# Side-chain changes in a minibinder for a nucleotidyltransferase domain

The target is a nucleotidyltransferase domain-containing protein from the DPANN group.

Target sequence: MDNKYKIINYLGKHPDNVYTMHELSKILNIPYASFYRTIESMKDLLNIIKIGKSKVIKLNGKNSIVKTHLILSSDEERKDYLKKQPIINKIYQELNTKDVVVLFGSYAKKNQTEKSDIDLIIINKEGNKSISFSKYEVLFKIKINPIFITKGEFKLMIKDSEENVGKQALYNNIILNNPEKFWGLVFNGV

Starting binder: SNEDKIKETERDVDAFQGALAGDTGKTREIARILPENIDPEEISERYLRQNLGVFQLRLSLYRAQQ

All structures and binding outcomes here are computer predictions, not measurements.

## 1. Positions 42 and 46

What happens if we change the binder's E to W at position 42 and R to H at position 46? Loop residue E42 grazes target K143, while R46, in helix 3, forms a salt bridge with target D119.

Computed binding drops sharply, and no reliable pose emerges. Histidine, shorter and mostly uncharged, probably cannot keep the bridge, though the tryptophan may share the blame.

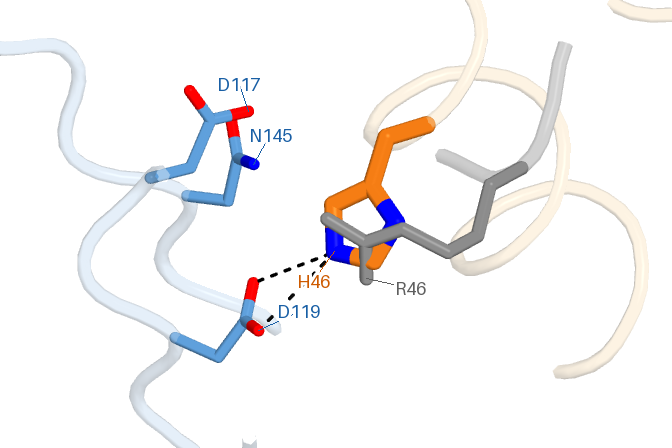
R to H at position 46 near target D117, D119 and N145, with the old side chain gray, the new orange and target residues blue. Dashes in these pictures mark polar contacts in a single prediction; only those that persist from model to model count as bonds in the text.

## 2. Positions 47 and 54

How does helix 3 respond to Y to M at position 47 and V to W at position 54? Y47 lies against target N145 and I147 and hydrogen-bonds to the P146 backbone. V54 meets target I149 and M157.

This design is far inferior by the score and cannot be placed with confidence. Losing tyrosine's ring and hydroxyl could matter, as could crowding by tryptophan.

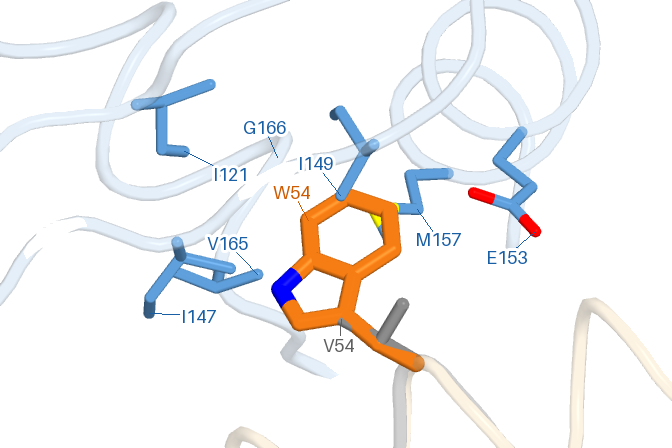
V to W at position 54, laid onto the earlier pose, with target I147, I149 and M157.

## 3. Positions 47 and 58

What about Y to S at position 47 with R to N at position 58? Y47 rests along target residues 145 to 147. R58 pairs with target E153 and hydrogen-bonds to the F148 backbone.

The predicted effect is strongly negative, leaving the pose uncertain. Both replacements may be too short to reach those partners, and asparagine lacks arginine's charge.

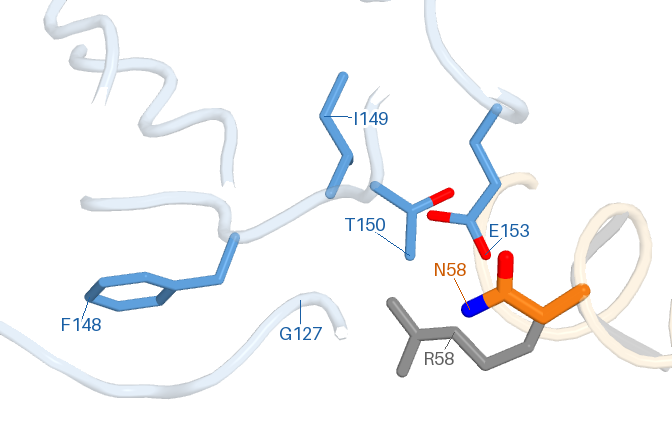
R to N at position 58, laid onto the earlier pose, with target F148 and E153.

## 4. Positions 38, 50 and 58

Where do I to M at position 38, Q to W at position 50 and R to H at position 58 lead? Loop residue I38 skims target residues 144 to 146, Q50 sits against target I147 and V165, and R58 holds target E153 and F148.

Computed binding goes down. With no trustworthy pose, a lost salt bridge or excess bulk at position 50 is only a guess. The start remains the best design so far.

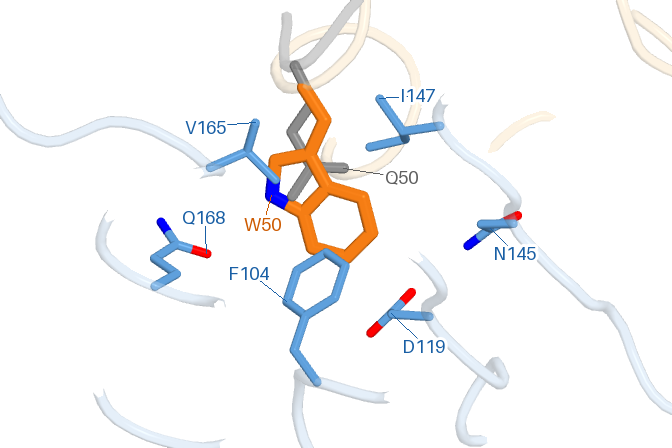
Q to W at position 50, with target I147 and V165.

## 5. Positions 7 and 36

What comes of K to R at position 7 and E to D at position 36? K7, in helix 1, has no lasting target contact, and loop residue E36 brushes target S132 and S134.

The pair is predicted to boost binding, and both changes carry forward. D36 hydrogen-bonds to both serines, and binder N37 gains contact with target F133. Since R7 still has no steady partner, a plausible reason is that the shorter acid positions its carboxylate better, although neither change is tested alone.

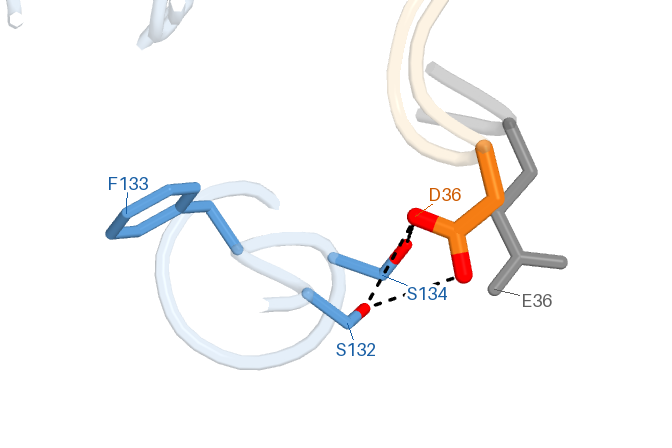
E to D at position 36, with target S132, F133 and S134.

## 6. Positions 5, 33 and 54

How do K to R at position 5, I to M at position 33 and V to I at position 54 fare? K5 has no steady target partner, the backbone of I33 in helix 2 hydrogen-bonds to target K129, and V54 touches target I149.

Computed binding falls steeply, with no dependable pose. Position 54 may have little room for even one more carbon, but the other changes could contribute.

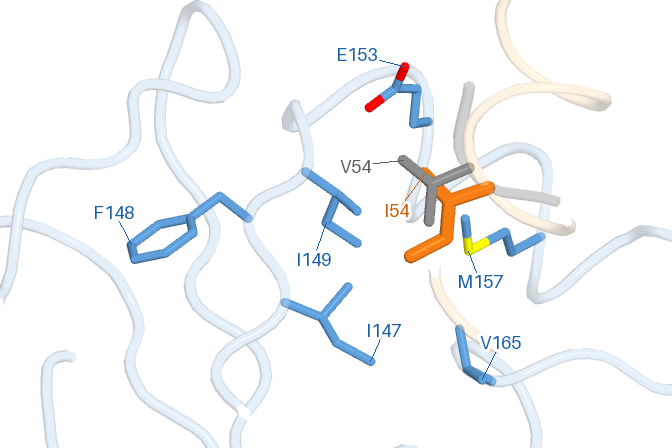
V to I at position 54, with target I147, I149 and M157.

## 7. Positions 34 and 47

What follows from L to W at position 34 and Y to L at position 47? Loop residue L34 makes a backbone hydrogen bond to target K129. Y47 covers target N145, P146 and I147 and bonds to the P146 backbone.

These changes are predicted to diminish binding greatly, and the placement is unresolved. Like methionine and serine, leucine cannot offer a hydroxyl at the end of a ring, which may be what this target strand needs.

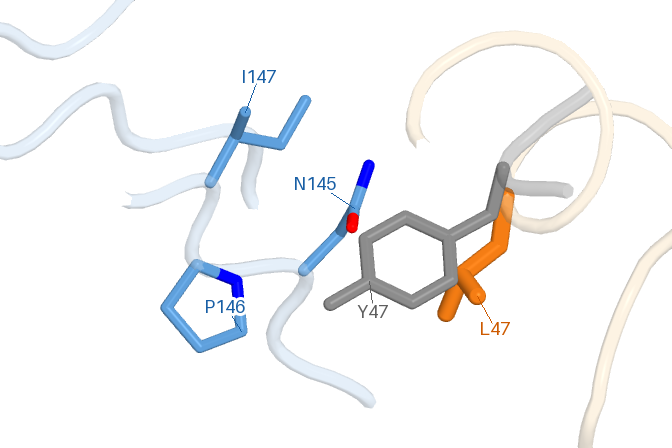
Y to L at position 47, with target N145, P146 and I147.

## 8. Positions 2, 30 and 35

What would you expect from N to L at position 2, I to S at position 30 and P to L at position 35? N2 and I30, in helices 1 and 2, lack steady target contacts. Loop residue P35 nestles against target K129, P146 and F148.

Computed binding rises sharply, making this the best design so far. L35 takes over from L34 in making a backbone bond to target K129. Binder E42, R46 and V54 gain target K143, D117 and M157 respectively, while N37 loses target F133 and S134. The interface may have resettled, and L2 or S30, though still without partners, could act through the binder's fold.

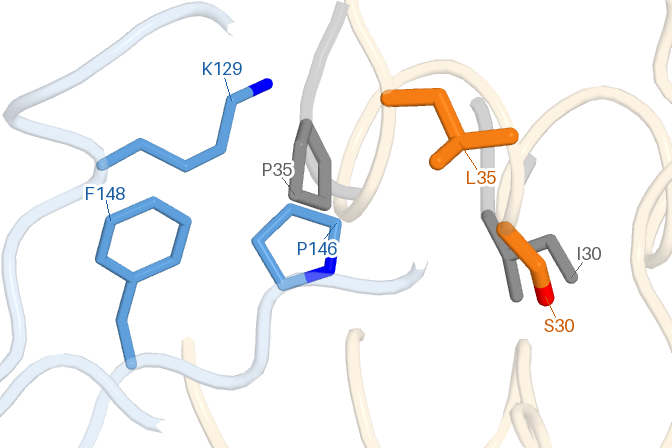
P to L at position 35 and I to S at position 30, with target K129, P146 and F148.

## 9. Positions 27 and 35

And if we make T to R at position 27 and L to P at position 35? T27, in helix 2, has no regular target contact, and L35 has its backbone bond to target K129.

The result is superior by the score, and both changes are kept. P35 again fits against target K129, P146 and F148. Binder D36 adds a bond to the target's F133 backbone, though it also nears the like-charged E137. R27 finds no steady partner. Proline may brace the loop, which suggests that the previous gain did not depend on L35.

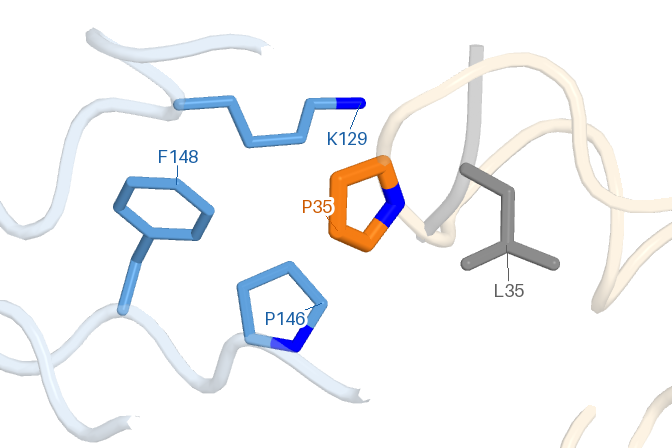
L to P at position 35, with target K129, P146 and F148.

## 10. Positions 34, 36 and 61

What do L to Q at position 34, D to H at position 36 and L to V at position 61 do? L34 now only grazes target K129, D36 bonds to target S132 and F133, and L61, in helix 3, leans on target L156.

The predicted effect is large and negative. H36 rests on target P146 without aspartate's hydrogen bonds, and Q34 makes only glancing contacts. V61 hardly reaches target L156, although L57 picks it up. The lost loop bonds are a likely contributor.

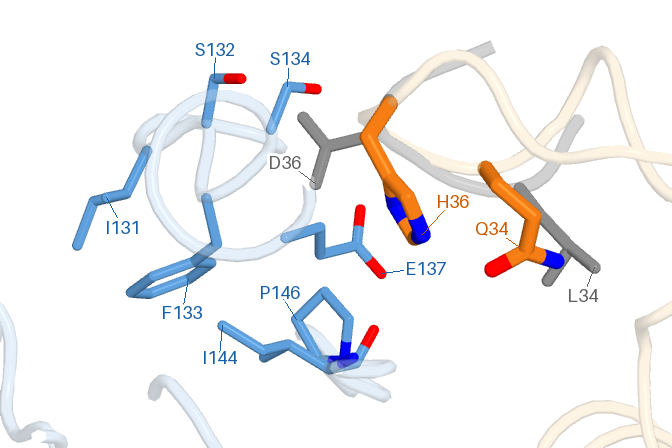
D to H at position 36 and L to Q at position 34, with target S132, F133, S134 and P146.

## 11. Positions 35, 57 and 61

How about P to W at position 35, L to Y at position 57 and L to V at position 61? P35 contacts target K129, P146 and F148. In helix 3, L57 meets target E153 and M157, and L61 meets target L156.

Computed binding declines, even though Y57 adds hydrogen bonds to target D160 and N164. W35 lies against target S132 and P146, D36 loses its bonds, and V61 nearly lets go. The bulky tryptophan may displace its neighbor D36.

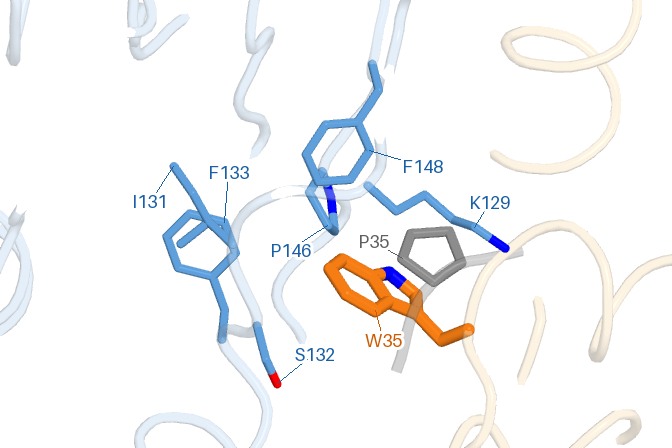
P to W at position 35, with target K129, S132, P146 and F148.

## 12. Positions 36, 54 and 57

What results from D to H at position 36, V to I at position 54 and L to H at position 57? D36 bonds to target S132 and F133, V54 touches target I149 and M157, and L57 touches target E153 and M157.

By the score, this is far inferior to the best design so far. H36 shifts to target I144 and P146, and H57 makes only faint contact. I54 additionally reaches target I147 and V165, but Y47 loses target I147 and R58 its bond to target F148. Extra bulk perhaps unseats helix 3, compounding the loss of aspartate.

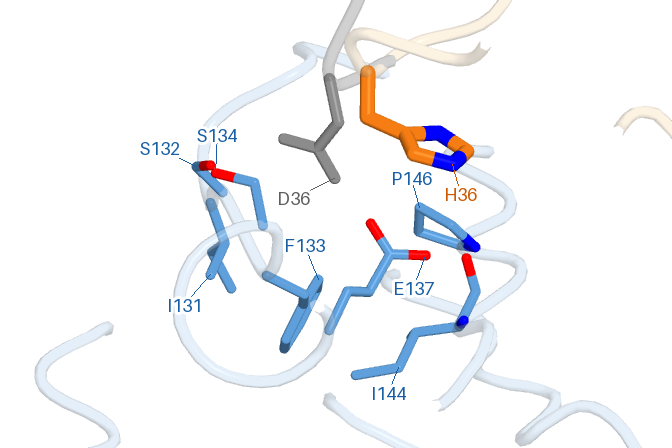
D to H at position 36, with target S132, F133, I144 and P146.

## 13. Positions 34, 46 and 57

Which way do L to M at position 34, R to K at position 46 and L to V at position 57 take us? L34 brushes target K129, R46 bridges target D117 and D119, and L57 lies on target E153 and M157.

They are predicted to diminish binding. M34 and V57 keep the same partners and L61 gains target E153, but K46 pairs only with target D119. Arginine's broad charged group probably spans two acids better.

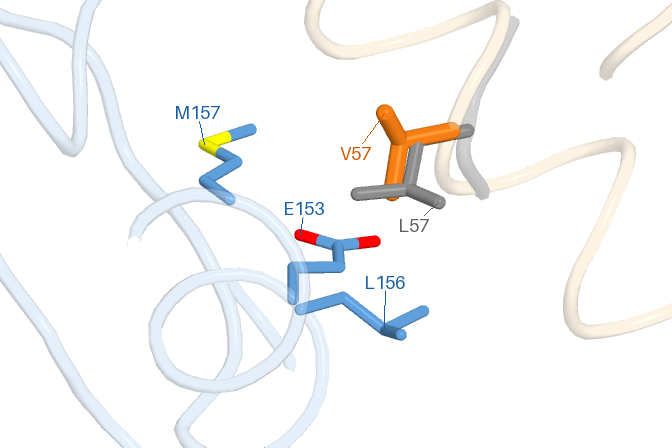
L to V at position 57, with target E153, L156 and M157.

## 14. Positions 54 and 58

What is the effect of V to E at position 54 and R to K at position 58? V54 sits on target I149 and M157, while R58 engages target E153 and the F148 backbone.

Computed binding plunges, and the binder adopts a different pose. E54 now meets target T20, H22 and S54, and K58 meets target V18 and E23. The cost of burying a charge in the original hydrophobic patch may drive the move.

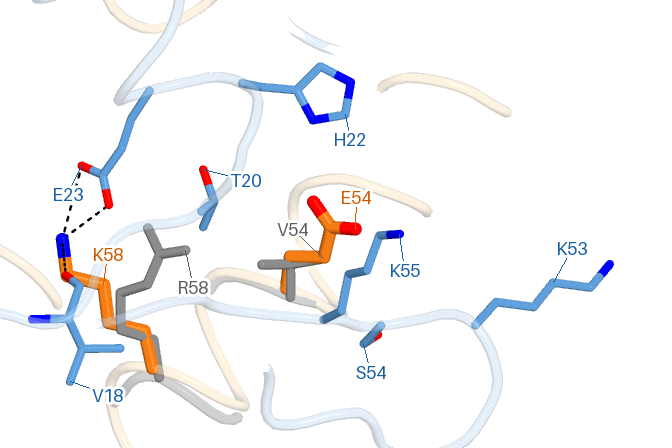
V to E at position 54 and R to K at position 58, with the old binder laid onto the new pose near target V18, T20, H22 and E23.

## 15. Positions 34 and 57

What do you make of L to S at position 34 and L to M at position 57? L34 skims target K129, and L57 contacts target E153 and M157.

The predicted effect is strongly negative. S34 still skims its partner and M57 adds target L156, but binder P35, Y47 and V54 lose their packing against target K129, P146 and M157 respectively. The changed residues' own contacts do not explain the drop, though L34 might support the binder's loop.

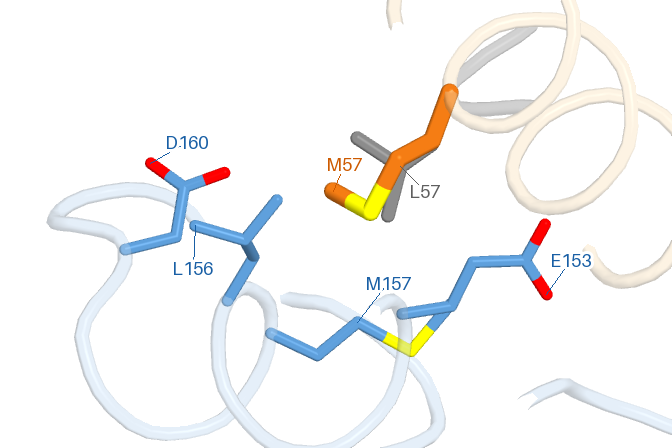
L to M at position 57, with target E153, L156 and M157.

## What the predictions favor

Design 9 is the best overall, far superior to the start by the score, with a confidently predicted interface. It carries L2, R7, R27, S30 and D36, of which only D36 steadily contacts the target.

Final binder: SLEDKIRETERDVDAFQGALAGDTGKRRESARILPDNIDPEEISERYLRQNLGVFQLRLSLYRAQQ

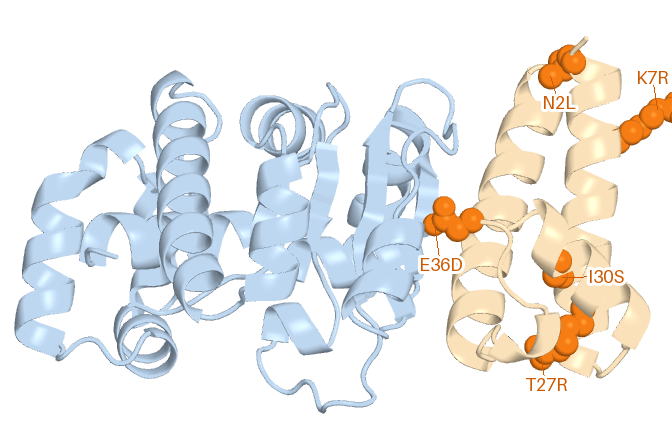
The final complex, with the target pale blue, the binder pale orange and side chains that differ from the start as orange spheres.

Because every design combines changes, preferences at single positions are inferences. In the binder's loop, the predictions favor proline at 35 against target K129, P146 and F148, and a short acid at 36 bonding to target S132 and F133. On either side, the I33 backbone holds target K129 and E42 pairs with target K143.

Along helix 3, they favor arginines at 46 and 58, the first for target D117 and D119 and the second for target E153. Between them, tyrosine at 47 and glutamine at 50 cover target I147, and a small hydrophobic valine at 54 fits target I149 and M157. Leucines at 57 and 61 lie along the target helix bearing L156 and M157.

The predictions argue against bulk or charge at 54, histidine at 36, shortening either arginine, and replacing Y47, L57 or even the lightly touching L34. They also disfavor new contacts that cost the existing hydrogen bonds.